A tryptophan set in a proline-rich loop was the most distinctive residue of the site, which also took in a stretch of strands bearing several arginines. The target was a DUF5666 domain-containing protein from Cyanophyceae, possibly one domain of it, and the binder was a 91-residue minibinder. All structures and effects described here were predicted by computation and assessed at the interface, not measured.

Target sequence: MTPSRHAPVPSLPRWPIPEVPLEGKIQSIDASRRSFVVGGQTLLTNASTHYDDGLETFADLKPGMKVKEDHSQRGDRRFAREGELDD

Starting binder: GEIETLYESAYTRKKRERNYVMLQRLSGDRYRVFVLVNDNKQIAFTATRKGTTLTLDRPAGGITRAEVTDDRITIFFKDPKYNFTAANLDQ

Folding the sequences together gives this model.
């Protein structure tokens, strides 16, 4: 006999969802969390965050820098994917 | 939580797609693994962990093994040009 009418549906992961890049001046930086605020949103960085066009590492980020930040969202957290100086 | 870990790869700015790996601990050293390639193709399998090595219980998606730590995971393929390393998003 084949399995019943209620075969378990595999639980699919909830992947981070790409979002429209955030643009603006960096409002604040939290070095201990390695996060920063731009466009009113906190972006978490990690080892996969890419830095381009005048940026190389998290330490290059300073309040007041005008940036463009690719990011993704999963639940209430936003993850910086790629960031660059904006002009 | 304790039973799920999410990893994300880095890409160049010319290619904005990302690879992801989700590990879900089933019991003991057994895991369910989901791999999302280029925000598009999903591969799913179960694996057994010994140390840092995840060995697939059955062949899946051209993947031969994975190497995992708390900080990162590397997915190895039959064709090594597809190999990638992803960092733990929750660290």
């Amino acid at each position: 006999m084949t399995p019943s009418r209620h075969a378990p549906v595999p639980s699919l992961p909830r992947w981070p969802i790409p979002e429209v890049p955030l643009e603006g001046k960096i409002q604040s930086i939290d070095a201990s969390r390695r996060s920063f605020v731009v466009g009113g949103q906190t972006l978490l960085t990690n080892a996969s965050t890419h830095y381009d066009d005048g940026l190389e590492t998290f330490a290059d980020l300073k309040p007041g820098m005008k940036v463009k930040e690719d990011h993704s969202q999963r639940g209430d957290r936003r993850f910086a994917r790629e960031g660059e100086l904006d002009d | 939580g304790e039973i799920e870990t999410l990893y994300e790869s880095a890409y160049t700015r010319k290619k904005r797609e990302r690879n992801y790996v989700m590990l879900q601990r089933l019991s003991g050293d057994r895991y369910r693994v989901f791999v999302l390639v280029n925000d598009n193709k999903q591969i799913a399998f179960t694996a057994t962990r010994k140390g840092t090595t995840l060995t697939l219980d059955r062949p899946a998606g051209g993947i031969t093994r994975a190497e995992v730590t708390d900080d990162r995971i590397t997915i190895f393929f039959k064709d090594p040009k597809y190999n990638f390393t992803a960092a733990n998003l929750d660290q």

At the start, binder residues Leu6, Tyr20, Met22, Phe34 and Leu36 lay against the target's Trp15, while binder Glu4, Glu8, Arg16, Asp39 and Asp90 formed salt bridges. Each round applied two swaps to the running best, initially this design, and was compared with it.

Round 1 changed glutamate 8 to aspartate and aspartate 39 to arginine, which was predicted to diminish binding sharply. Both original acids had paired with target Arg81. The variant had no reliable pose, but shortening one acid and reversing the other's charge plausibly left that arginine facing repulsion.

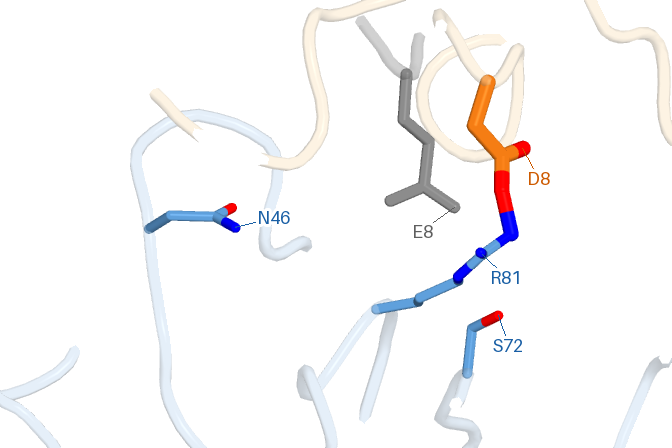
Glutamate 8 to aspartate near target Asn46, Ser72 and Arg81, with the old side chain gray, the new one orange and target residues blue. In every panel, a dashed line is a polar contact in that particular model; only those that persist from model to model count as bonds in the text.

In round 2, arginine 18 to leucine with leucine 89 to lysine was computed to be highly unfavorable, and the binder could not be placed with confidence. Binder Arg18 had hydrogen-bonded to the backbone of target Arg81, which a leucine side chain cannot do. Leu89 had rested on target Phe79, probably a poor setting for lysine's charge.

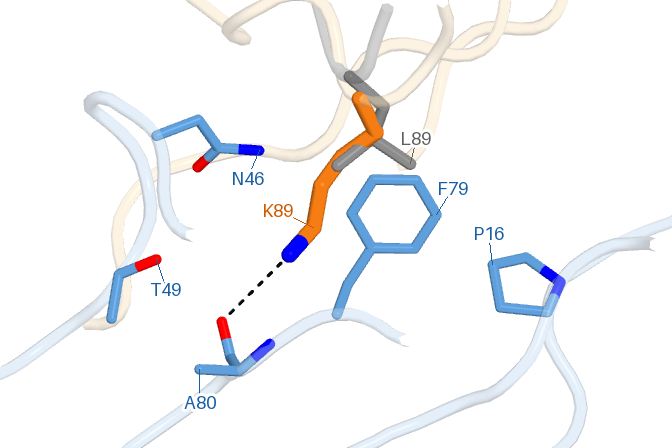
Leucine 89 to lysine, with target Pro16, Asn46, Thr49, Phe79 and Ala80.

Round 3 swapped glutamine 42 to leucine and leucine 89 to methionine, leaving predicted binding about the same. Position 42 lost its hydrogen bond to target Trp15, while the flexible, nonpolar Met89 kept target Phe79 and also reached Pro16. Binder Arg18 gained a hydrogen bond and binder Arg16 lost one. Gains and losses may have cancelled, and neither swap was kept.

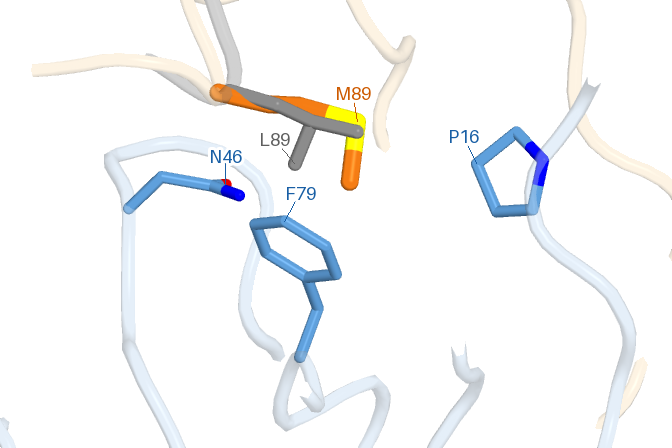
Leucine 89 to methionine beside target Pro16, Asn46 and Phe79.

With glutamate 8 to aspartate and phenylalanine 34 to tyrosine, the round 4 design was predicted to bind far worse. No dependable pose emerged. The shorter acid may have fallen short of target Arg81, or the added hydroxyl may have disturbed the ring's fit against target Pro13 and Trp15.

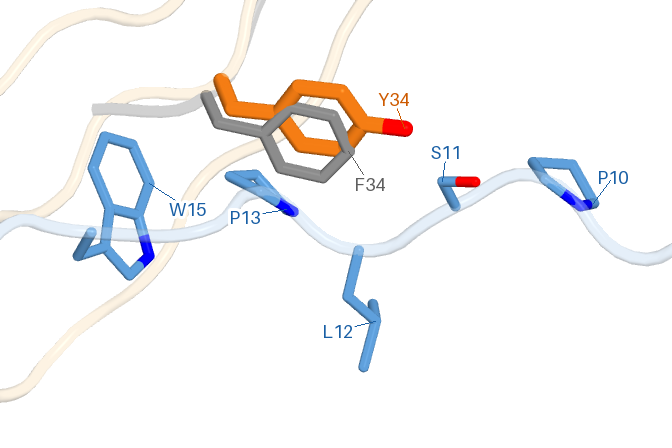
Phenylalanine 34 to tyrosine, with target Pro10, Ser11, Leu12, Pro13 and Trp15.

Round 5 combined methionine 22 to isoleucine with aspartate 90 to tyrosine and was predicted to boost binding. Ile22 covered target Pro13 and Trp15 as methionine had. Position 90 traded a salt bridge with target Arg77 for packing against Arg77 and Phe79 and a hydrogen bond to Arg74. Tyrosine plausibly suited this patch because its ring can lie against both arginine and aromatic side chains. Binder Leu89 also gained a backbone hydrogen bond to target Asn46. This design became the running best.

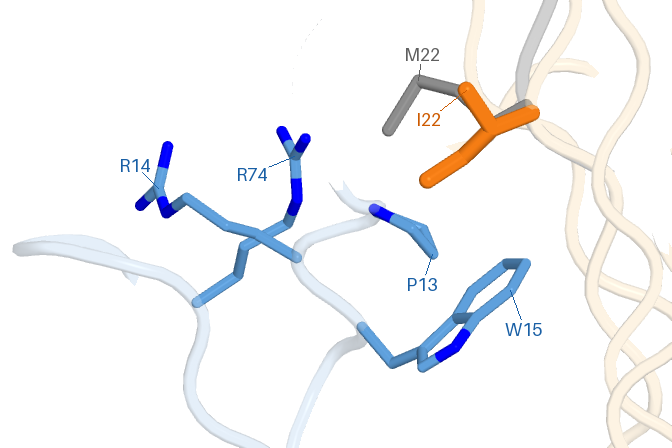
Methionine 22 to isoleucine beside target Pro13, Arg14, Trp15 and Arg74.

In round 6, glutamate 2 to proline and isoleucine 22 back to methionine were computed to be favorable. Position 2 had no lasting target contact before or after, and position 22 kept the same partners. Elsewhere, binder Glu8 gained a hydrogen bond to target Asn46, and binder Glu4 lost its salt bridge with target Arg74. These contacts did not clearly explain the gain. The new running best carried Pro2 and Tyr90.

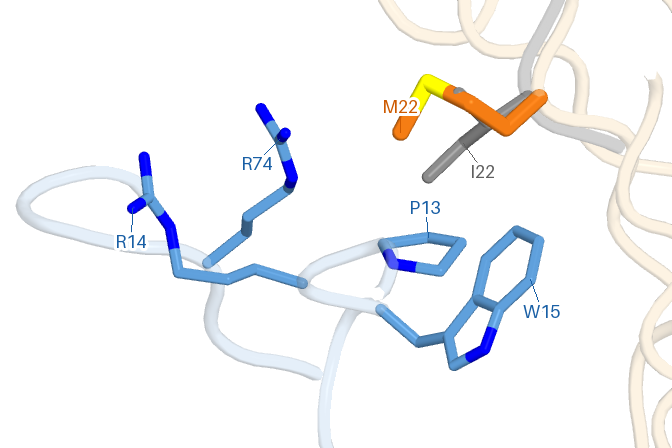
Isoleucine 22 to methionine beside target Pro13, Arg14, Trp15 and Arg74.

Round 7, glutamate 8 to tyrosine with alanine 87 to glutamine, was predicted to diminish binding greatly and gave no trustworthy pose. Glu8 had been hydrogen-bonded to target Asn46 and Ser48, whereas Ala87 had only grazed target Ala47. Two bulkier side chains may have crowded this short target loop.

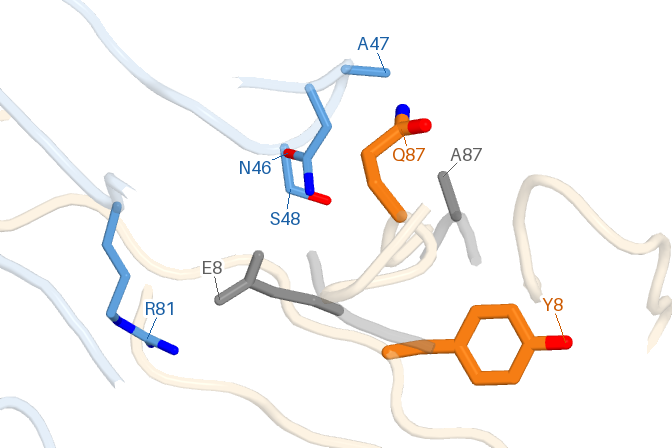
Glutamate 8 to tyrosine and alanine 87 to glutamine, with target Asn46, Ala47, Ser48 and Arg81.

Swapping valine 21 to histidine and leucine 89 to isoleucine in round 8 was computed to be very unfavorable. Val21 had scarcely met target Trp15, so histidine may instead have upset the binder's own strand. Isoleucine's branch near the backbone could also have altered the fit against target Asn46 and Phe79. With the pose uncertain, neither idea could be checked.

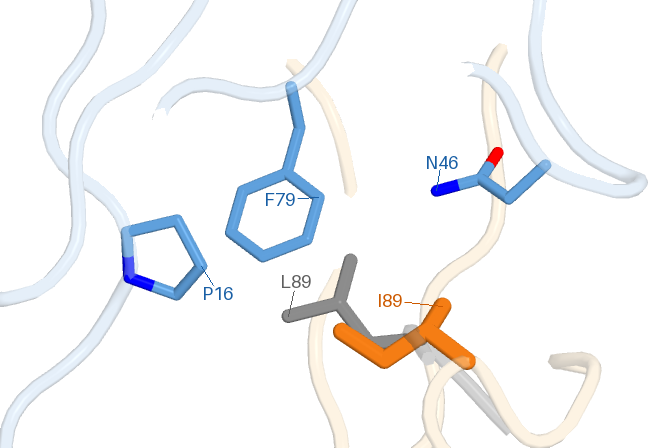
Leucine 89 to isoleucine, overlaid on the earlier design's pose, with target Pro16, Asn46 and Phe79.

Round 9 introduced tyrosine 20 to asparagine and leucine 89 to phenylalanine, and the design was predicted to bind much worse. The small Asn20 still touched target Trp15 but lost the packing on Pro16 and the hydrogen bond to Arg81. Phe89 left target Phe79 for Ser48, Thr49 and Arg81. The binder shifted, and its Glu8 lost hold of target Asn46 and Ser48. New contacts, including a salt bridge from Glu8 to target Arg81, evidently did not compensate.

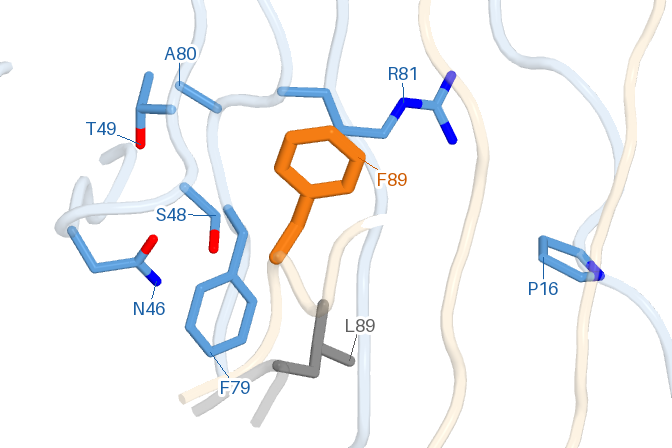
Leucine 89 to phenylalanine, with target Pro16, Asn46, Ser48, Thr49, Phe79, Ala80 and Arg81.

In round 10, phenylalanine 34 to leucine plus aspartate 39 to asparagine was predicted to diminish binding severely, and the pose became unreliable. Leucine offered no flat ring to target Pro13 and Trp15, and neutral asparagine could not maintain the salt bridge with target Arg81. Either loss may have been responsible.

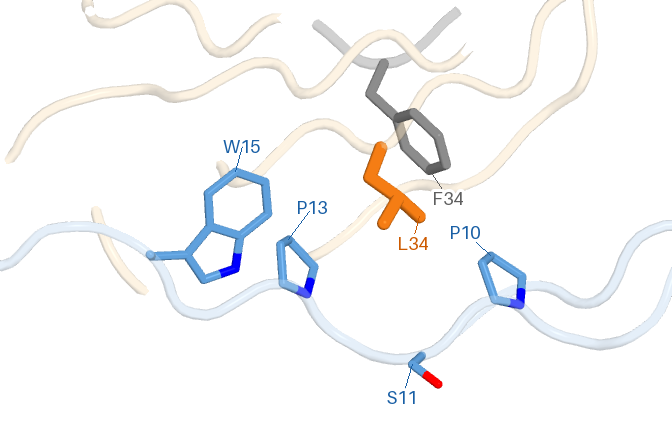
Phenylalanine 34 to leucine near target Pro10, Ser11, Pro13 and Trp15.

Leucine 6 to arginine and alanine 10 to lysine, in round 11, were computed to be strongly unfavorable. Leu6 had nestled against target Trp15, Pro16 and Arg74, while Ala10 had merely brushed target Ser48. No credible pose remained, perhaps because two positive charges were brought to an arginine-rich site, one replacing a nonpolar contact.

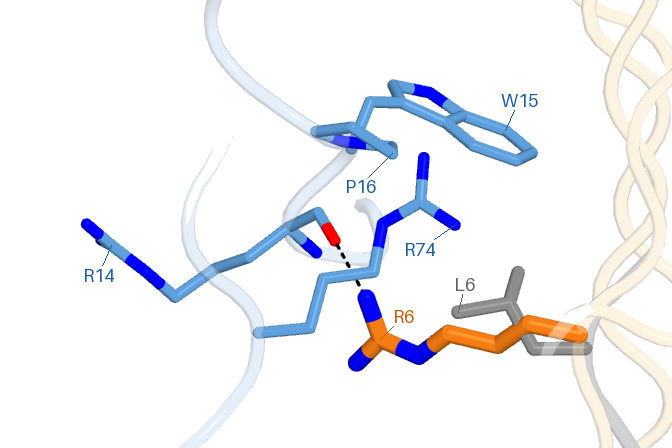
Leucine 6 to arginine beside target Arg14, Trp15, Pro16 and Arg74.

The round 12 design, with tyrosine 20 to arginine and phenylalanine 34 to glutamate, was predicted to bind far worse and had no settled placement. Both rings had covered target Trp15 and a neighboring proline. Charged groups would be costly to bury there, and Arg20 may also have repelled target Arg81.

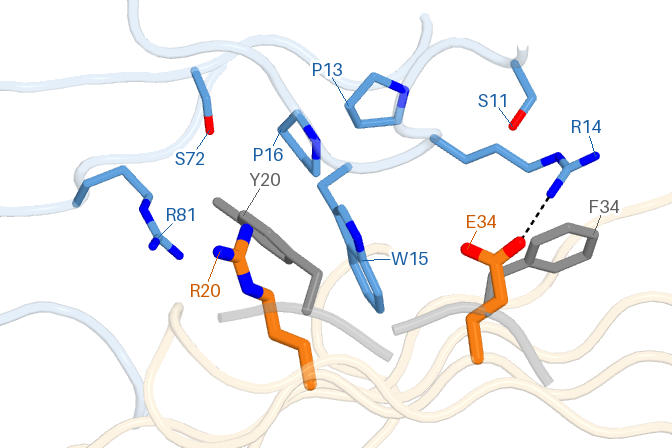
Tyrosine 20 to arginine and phenylalanine 34 to glutamate, with target Ser11, Pro13, Arg14, Trp15, Pro16, Ser72 and Arg81.

Round 13 changed serine 9 to asparagine and arginine 18 to glutamate, which was predicted to diminish binding drastically, with no firm pose. Ser9 had made only marginal contact with target Ser48. Glutamate might have seemed a better neighbor for target Arg81, but binder Arg18 had packed against that residue and bonded to its backbone. As in round 2, those contacts may have mattered more than the like charges.

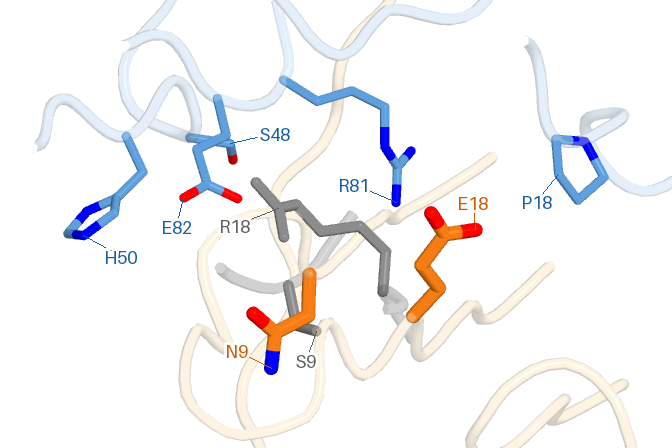
Arginine 18 to glutamate and serine 9 to asparagine, with target Pro18, Ser48, His50, Arg81 and Glu82.

In round 14, arginine 16 to lysine with phenylalanine 34 to glutamine was computed to be unfavorable. Lys16 kept the salt bridge to target Asp70 but lost the one to Glu82, which arginine's broader charged group had also reached. Gln34 still touched target Trp15 and hydrogen-bonded to Arg14, but both it and binder Met22 lost contact with target Pro13. Thinner charge pairing and nonpolar cover were both plausible causes.

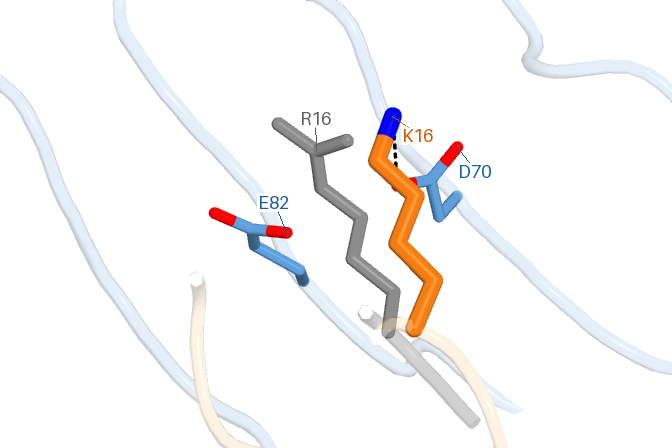
Arginine 16 to lysine facing target Asp70 and Glu82.

Round 15 paired tyrosine 20 to aspartate with phenylalanine 34 to tyrosine, and the design was predicted to bind much worse. Its pose was unresolved. A short acid probably could not replace the ring lying on target Trp15 and Pro16, and the hydroxyl at position 34 again could not be judged alone.

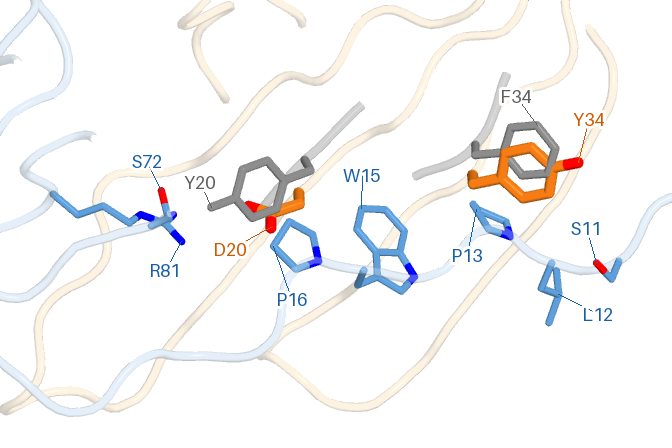
Phenylalanine 34 to tyrosine and tyrosine 20 to aspartate, with target Ser11, Leu12, Pro13, Trp15, Pro16, Ser72 and Arg81.

For round 16, glutamate 8 to alanine and tyrosine 90 to glutamine were predicted to diminish binding steeply, leaving no convincing pose. Alanine lacked a polar side chain to offer target Asn46, and glutamine lacked the ring that had lain on target Arg77 and Phe79. Two anchors may thus have weakened together.

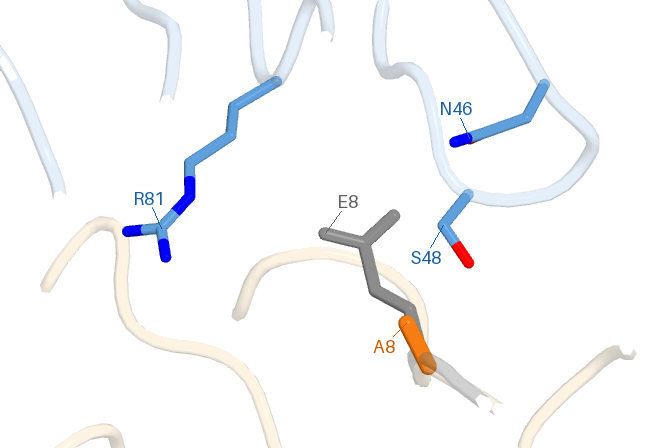
Glutamate 8 to alanine, overlaid on the earlier design's pose, with target Asn46, Ser48 and Arg81.

In round 17, phenylalanine 34 to histidine and leucine 89 to lysine were computed to be deeply unfavorable, and the binder's position was uncertain. Both swaps put more polar groups where hydrophobic ones had met the target, at Pro13 and Trp15 and at Phe79, which likely made those contacts less rewarding.

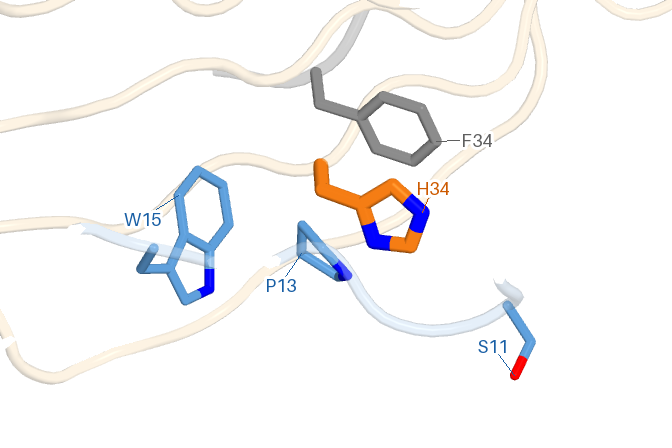
Phenylalanine 34 to histidine near target Ser11, Pro13 and Trp15.

The best design overall came from round 6. It had a confidently modelled interface and was predicted to bind far better than the start, from which it differed only by glutamate 2 to proline and aspartate 90 to tyrosine. Neither swap was tested alone, although only Tyr90 made steady contact with the target.

Final binder: GPIETLYESAYTRKKRERNYVMLQRLSGDRYRVFVLVNDNKQIAFTATRKGTTLTLDRPAGGITRAEVTDDRITIFFKDPKYNFTAANLYQ

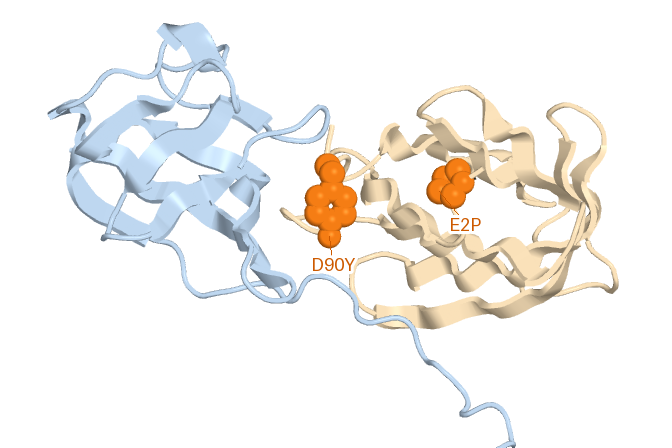
The whole final complex, with the target pale blue, the binder pale orange and side chains that differ from the start as orange spheres.

Because swaps came in pairs, preferences at single positions remained inferences. The predictions favored hydrophobic cover for target Trp15 and its flanking prolines, supplied by binder Leu6, Leu36, the rings of Tyr20 and Phe34, and methionine or isoleucine at 22. Around target Phe79 they favored tyrosine at binder position 90 and leucine at 89, where methionine appeared tolerable. The favored polar contacts were binder Glu8 with target Asn46 and Ser48, binder Asp39 and Arg18 with target Arg81, and binder Arg16 with target Asp70 and Glu82. The predictions argued against putting charged or small polar residues into the cover over Trp15, changing the length of Glu8, removing the charge of Asp39, replacing Arg18, or placing lysine against target Phe79.